The target is the SH2 domain of mouse SH2 domain-containing adapter protein D: WFHGPLSRAEAENLLSLCKEGSYLVRLSETRAQDCILSLRSNQGSMHLKFARTRENQVVLGQHSGPFPSIPELVLHYSARPLPVQGAEHLALLYPV

The starting binder is a nanobody, numbered sequentially rather than by an antibody scheme: QVQLQESGGGLVQAGGSLTLSCAVSGLTSIVKMNGWFRQAPGKEREFVAAIIVAYGTTYYTDSVKGRFTISRDNAKNTVFLQMNSLKPEDTAVYYCAAARSIFINMDNWDKYFDYWGQGTQVTVSS

A model of the two together, with the target as the first chain:
């Protein structure tokens, strides 16, 4: 599910063929240290930026608990609703 | 393929209210988010508010929270910005915008919006 320097447009093309809950992680097109979660909803593609705490832990918005890594965050939300306003109906179900 | 037309700008006294409207036409089915941006003279364009079309979820810049409300009438394909408790620093050209994807927790919101209106002037006098 990690695609490296995949663009927004390439991610949208991949996800357009996928069912709801399909997801991938990609690098930001402009900042190589930033990662983007791109996922398919029944309303189209969604893009969410990961953030890091001062302790270098990973969060997905203000309402997620911190995780040591993106893989651990993704695993946690594979069976749980995303902790993000506008995406609370989605989980990370199908790695692309 | 998507056109946006703002209306409702004008002159208003500080503390007053104003409602901006944005008519969305063309291939409206591809619009997944709508937003409002503003640009004051000599400043960069800044994000004001956004709404996810399908879910109605809203986002606001901190300086307008509690004062501005974005909404959308899906039957009329019209986006609104209700501006209350206006301040002189709210003076700007306000732009309506549309995006083809949903964005959450993003920086630099303006680069994610694909279609833009021509703007409407809002002037707040003291």
């Amino acid at each position: 599910w990690f695609h490296g320097p995949l663009s927004r447009a390439e991610a949208e093309n991949l996800l357009s063929l996928c069912k709801e809950g399909s997801y991938l992680v990609r690098l930001s097109e402009t900042r190589a240290q930033d990662c983007i979660l791109s996922l398919r909803s029944n309303q189209g593609s969604m893009h969410l930026k990961f953030a890091r705490t001062r302790e270098n832990q990973v969060v997905l918005g203000q309402h997620s608990g911190p995780f040591p890594s993106i893989p651990e965050l993704v695993l946690h939300y594979s069976a749980r609703p995303l902790p993000v306003q506008g995406a609370e109906h989605l989980a990370l179900l199908y790695p692309v | 393929q998507v056109q946006l037309q703002e209306s409702g700008g004008g002159l208003v006294q500080a503390g007053g209210s104003l409602t901006l409207s944005c008519a969305v036409s063309g291939l409206t089915s591809i619009v997944k988010m709508n937003g409002w941006f503003r640009q004051a003279p000599g400043k960069e364009r800044e994000f004001v508010a956004a709404i996810i079309v399908a879910y109605g979820t809203t986002y606001y810049t901190d300086s307008v929270k509690g004062r501005f409300t974005i909404s959308r009438d899906n039957a009329k394909n019209t986006v609104f910005l209700q501006m209350n408790s206006l301040k002189p620093e709210d003076t700007a050209v306000y732009y309506c915008a549309a995006a083809r994807s949903i964005f959450i927790n993003m920086d630099n919101w303006d680069k994610y919006f694909d279609y833009w209106g021509q703007g409407t002037q809002v002037t707040v006098s003291s």

The site centers on the target's S45–K49 strand, which pairs with the backbone of binder CDR3 residues I102 and I104. Binder D107 and D114 form salt bridges with target K49 and R8, while CDR2 meets the target loops bearing Q43 and Q85–H89. All structures and effects here come from computational prediction, and real binding may differ. Each variant is compared with the template, the best design so far.

What does Y55F do in CDR2? It is predicted to be tolerated. Tyrosine packs against target Q43 and H89 and hydrogen-bonds to H89; phenylalanine keeps Q43 and exchanges H89 for G86. The hydroxyl seems dispensable, but removing it gains nothing, and the template stands.

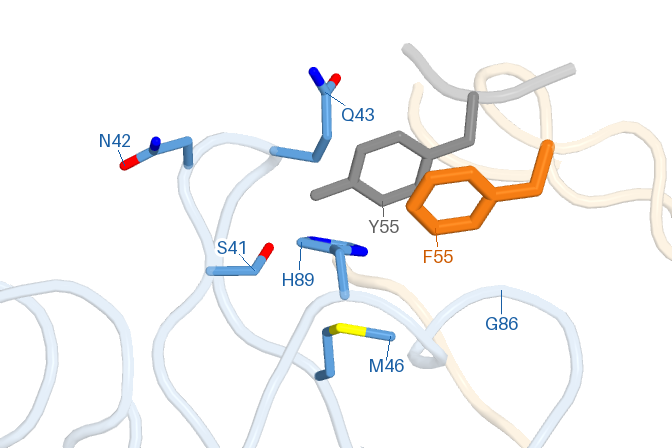
Y55F near target Q43, G86 and H89, with the old side chain gray, the new one orange and target residues blue. Here and below, any dashes link polar atoms that lie close in one sampled model; only those that persist from model to model count as bonds in the text.

How does the neighboring A54L fare? This variant is predicted to bind worse and is dropped. Leucine rests on target Q43 as alanine does, but binder Y55 loses its own contact there. The larger side chain may crowd out its neighbor.

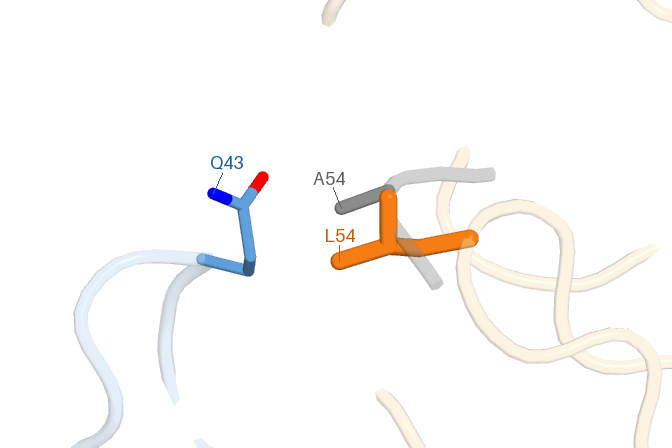
A54L beside target Q43.

What about K111R in CDR3? The predicted effect is neutral. Lysine only grazes target T30, whereas arginine packs against it, with the same positive charge. That closer fit does not change the template.

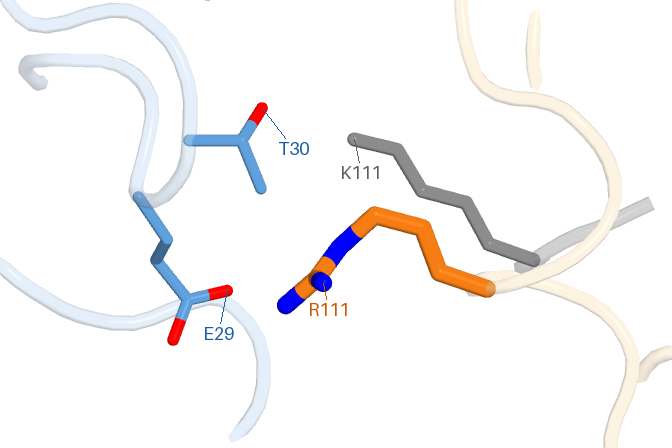
K111R with target E29 and T30.

What happens with Y59H in CDR2? Predicted binding is about the same, so tyrosine stays. Its hydrogen bond to the target's Q85 backbone disappears, the shorter histidine finds no steady partner, and binder Y55 loses its bond to target H89. Neither bond appears essential.

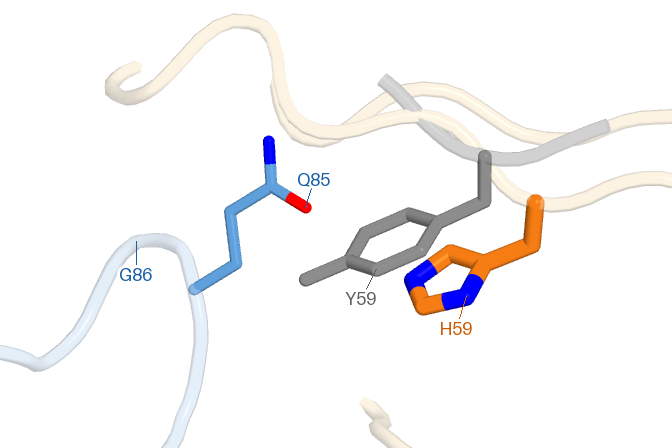
Y59H near target Q85 and G86.

And S101Y, in CDR3? It is predicted to be severely damaging and is discarded. Serine hydrogen-bonds to target E12, right beside the paired strands. With tyrosine, the binder cannot be placed reliably, so there are no new contacts to interpret, though a ring may simply be too bulky here.

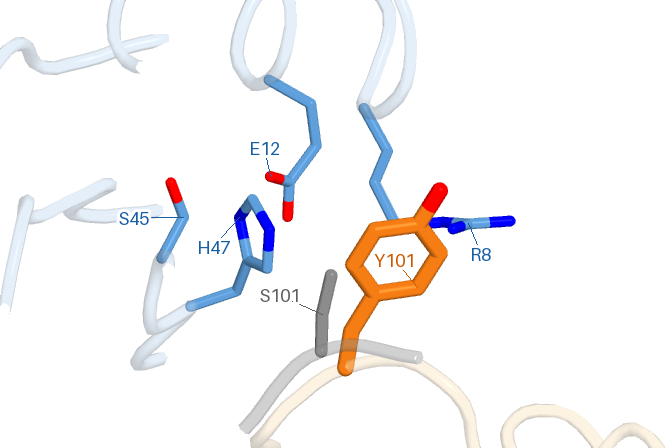
S101Y among target R8, E12, S45 and H47.

What comes of reversing a charge with K111E? The substitution is predicted to be tolerated. Glutamate packs against and hydrogen-bonds to target T30, which lysine merely brushes, and binder N108 gains packing and a hydrogen bond with target R31. These additions bring no clear advantage, and the template is unchanged.

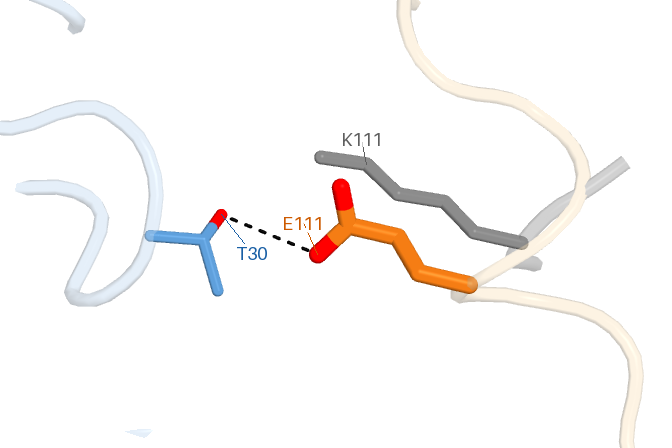
K111E beside target T30.

How do two substitutions, Y55W+N105G, act together? The predicted effect is positive, and this variant becomes the template. Tryptophan gives up target H89 but spreads across Q43, M46, G86 and A87. In CDR3, asparagine lightly touches target K49, L60, G61 and V84, while glycine only skims K49. A broader ring and a less crowded loop could both help, and this variant cannot separate them.

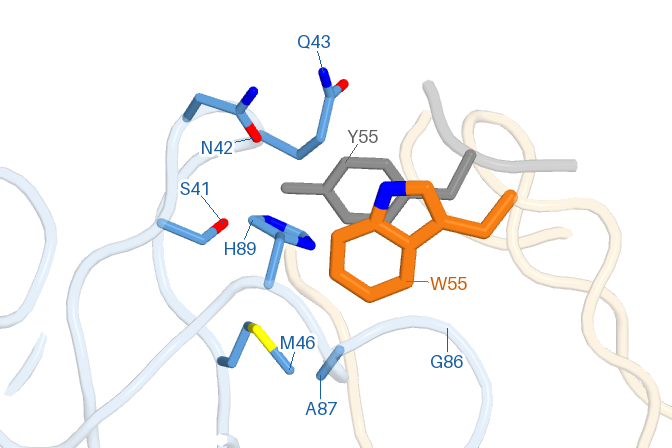
Y55W, from Y55W+N105G, with target Q43, M46, G86, A87 and H89.

What follows from G105D on this template? Predicted binding worsens, so glycine stays. Aspartate adds only glancing contacts with target G61 and Q62. Binder K32 gains a bond to the target's Q43 backbone, but I104 loses a backbone bond to target K49, and W55 and M106 lose packing on target Q43 and H47. A side chain here may disturb the strand pairing.

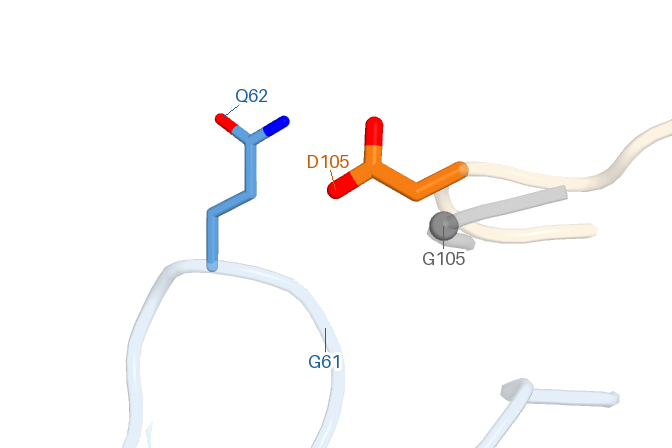
G105D near target G61 and Q62.

Where does W55Y+K111E lead? It is predicted to bind about as well as the template and is not kept. Tyrosine exchanges target M46 for H89, and glutamate hydrogen-bonds to target T30 in place of lysine's faint contacts with R8 and T30. Both substitutions could be neutral, or a loss could offset a gain.

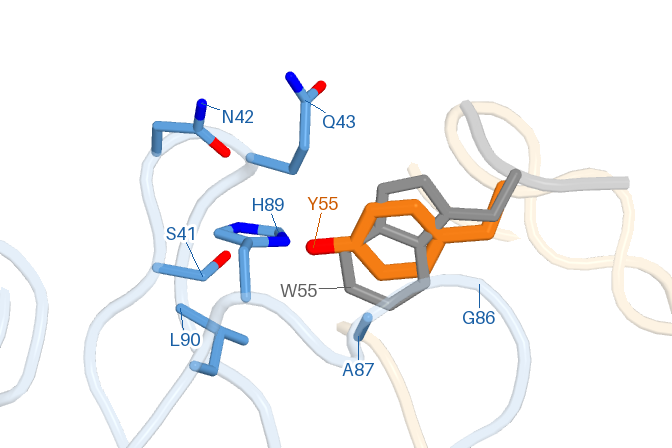
W55Y, from W55Y+K111E, with target Q43, G86, A87 and H89.

What does A99L change in CDR3? Its predicted effect is negligible, and alanine remains. Alanine has no steady target contact, and leucine only just reaches target R8. Binder K32 and M106 lose packing on target Q43 and L48 without evident cost.

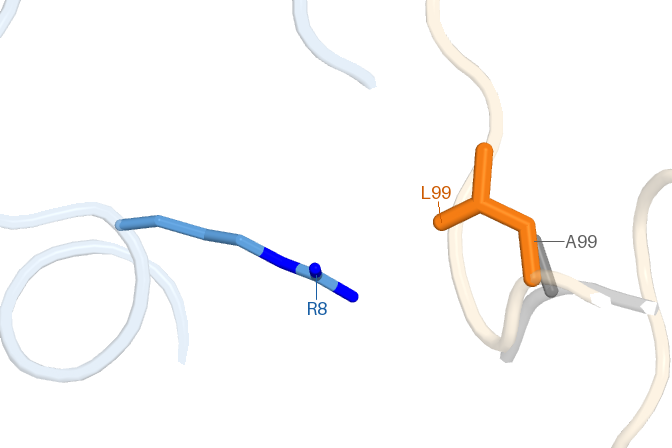
A99L near target R8.

And R100E, one residue along? This too is predicted to be neutral and is set aside. Arginine sits close to the like charge of target R8. Glutamate should relieve that repulsion, but it hardly contacts R8 and forms no salt bridge, which may explain the lack of benefit.

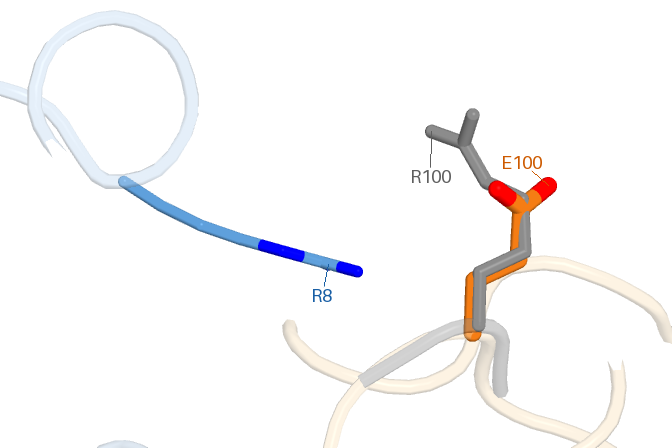
R100E near target R8.

How does K32Q+M106L fare, spanning CDR1 and CDR3? The predicted effect is negative, and neither substitution is kept. Position 32 trades packing on target Q43 for contacts with M46 and H47 and bonds to the S45 and H47 backbone. Position 106 leaves target H47, L48 and K49 for Q62. The binder shifts, gaining some contacts elsewhere, but A54 and W55 lose target Q43, and S101 loses its bond to target E12. Neither substitution can be blamed alone.

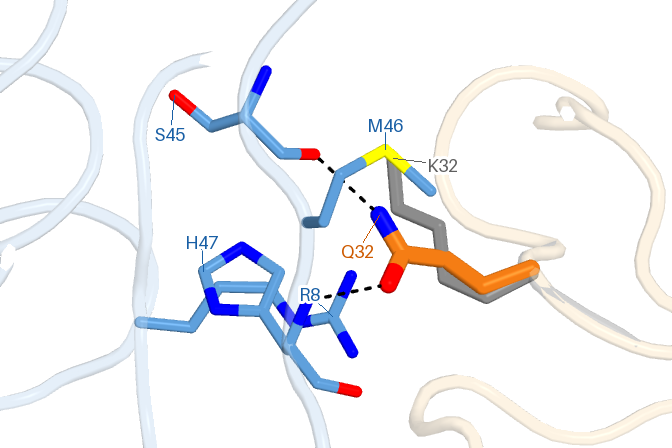
K32Q, from K32Q+M106L, with target R8, S45, M46 and H47, the old binder laid onto the new pose.

What does K111E do by itself, with W55 and G105 in place? It is predicted to be advantageous and joins the template. Lysine's faint contacts give way to a hydrogen bond with target T30 and a salt bridge with R31, and binder S101 gains a bond to target R8 as CDR3 packing rearranges. The salt bridge, absent from both earlier glutamate variants, plausibly explains the gain. This variant differs from W55Y+K111E only at position 55, so tryptophan appears to contribute too.

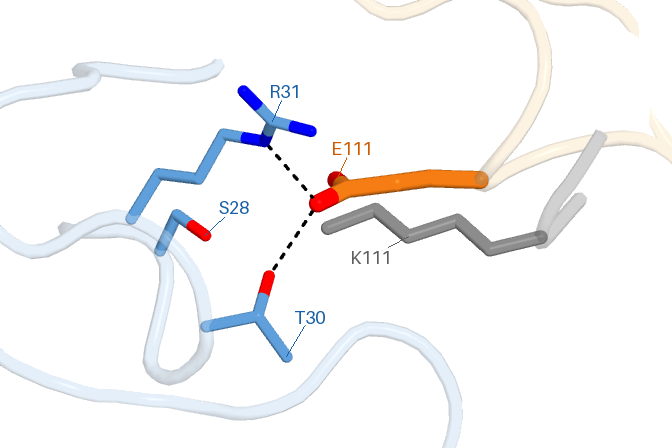
K111E with target S28, T30 and R31.

How does S101Y behave in this setting? The variant is predicted to bind far worse and is rejected. Serine bonds to both target R8 and E12; tyrosine bonds to and packs against E12 but loses R8. Binder I102 also loses its backbone bond to target S45, suggesting that the ring pries at the strand pairing.

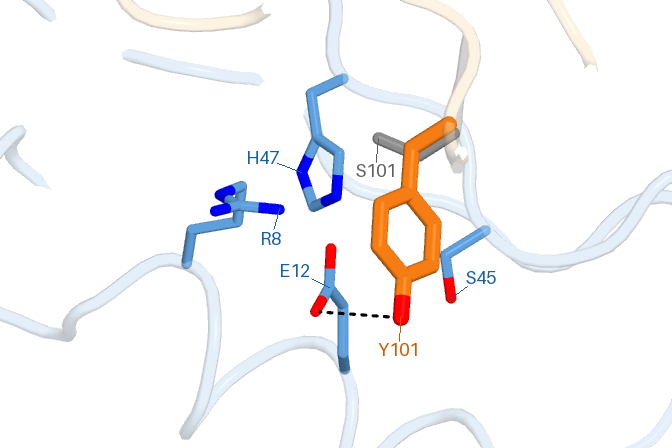
S101Y with target R8, E12, S45 and H47.

What about E111W? The substitution is predicted to be damaging, so glutamate stays. Tryptophan packs against target T30 but forfeits the hydrogen bond and the R31 salt bridge, and binder S101 loses target R8. As with arginine earlier, packing on T30 seems to offer little by itself.

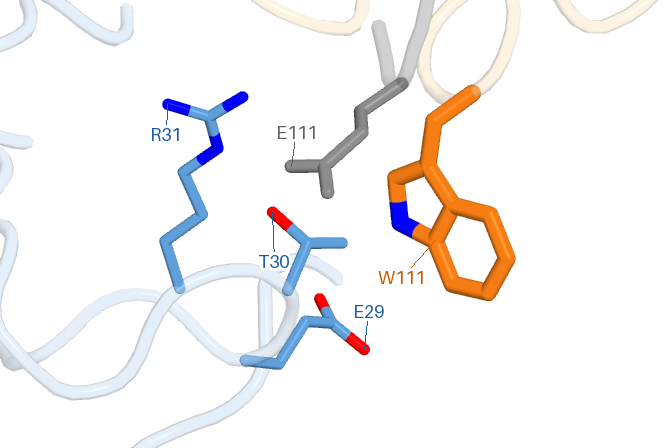
E111W with target E29, T30 and R31.

What is the effect of M33Q in CDR1? It is predicted to improve binding and enters the template. Neither methionine nor glutamine contacts the target steadily, so the contacts do not explain this result. An indirect effect on the binder's loops is possible.

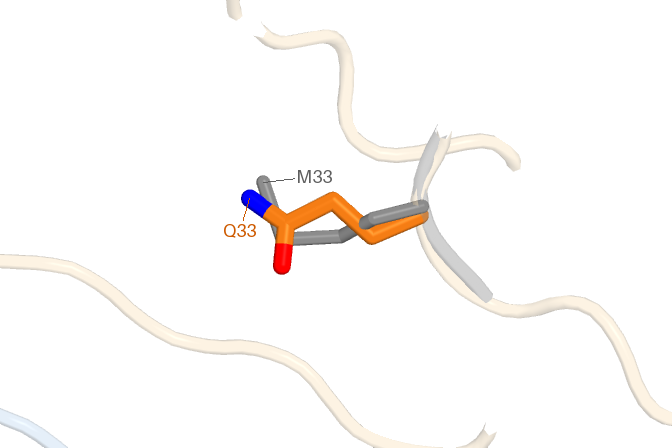
M33Q, with no target residue close enough to be drawn.

And what does G105F do? The predicted effect is strongly negative, and glycine is retained. Phenylalanine packs against target L48, L60, G61 and V84, but glycine's backbone bond to target Q62 disappears. Binder Y59, S101 and F103 also lose contacts with target Q62, R8 and K49, respectively, while other CDR3 packing returns. As with aspartate, the loop seems to accommodate a side chain poorly, even a hydrophobic one facing hydrophobic partners.

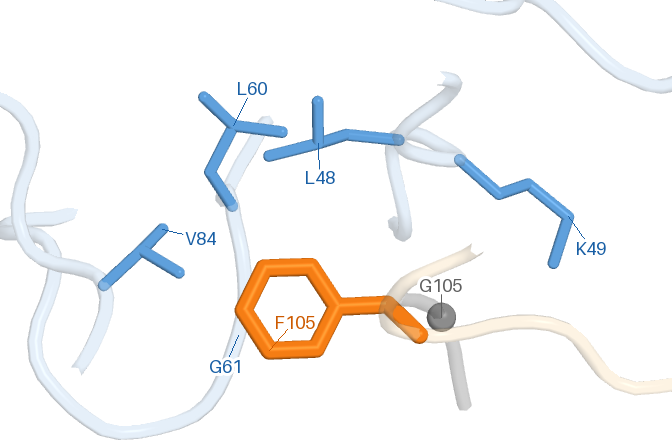
G105F among target L48, K49, L60, G61 and V84.

The best design carries M33Q+Y55W+N105G+K111E and is predicted to bind far better than the start, with a confidently modelled interface: QVQLQESGGGLVQAGGSLTLSCAVSGLTSIVKQNGWFRQAPGKEREFVAAIIVAWGTTYYTDSVKGRFTISRDNAKNTVFLQMNSLKPEDTAVYYCAAARSIFIGMDNWDEYFDYWGQGTQVTVSS

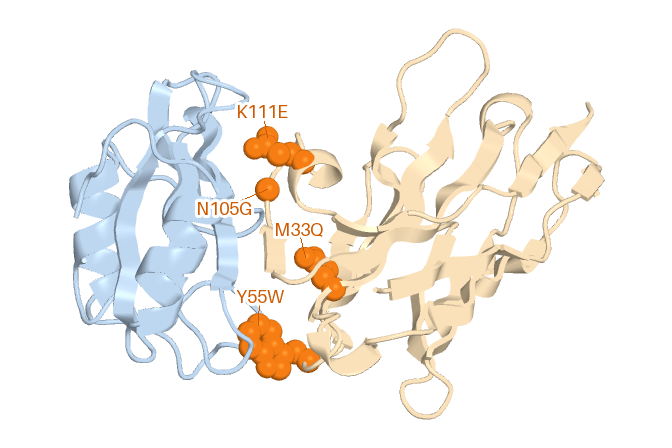
The whole final complex, with the target pale blue, the binder pale orange and side chains that differ from the start as orange spheres.

What, then, does this target want? The predictions favor a CDR3 whose I102 and I104 pair with the backbone of target S45, H47 and K49, with F103 packed on H47 and K49. That segment does best flanked by small residues: serine at 101, bonding to target R8 and E12, and glycine at 105, bonding to target Q62. Around it, acidic binder residues meet basic target residues, D107 with K49, E111 with R31 and D114 with R8. In CDR2, the predictions favor a small residue at 54 and tryptophan at 55, covering target Q43, M46, G86 and A87. Glutamine at 33 is favored for reasons that remain unclear.

The things to avoid are bulk at binder positions 54 and 101, aspartate or phenylalanine at 105, tryptophan in place of E111, and the K32Q+M106L pair. Added contacts are not predicted to pay when they cost the backbone and polar bonds that position CDR3.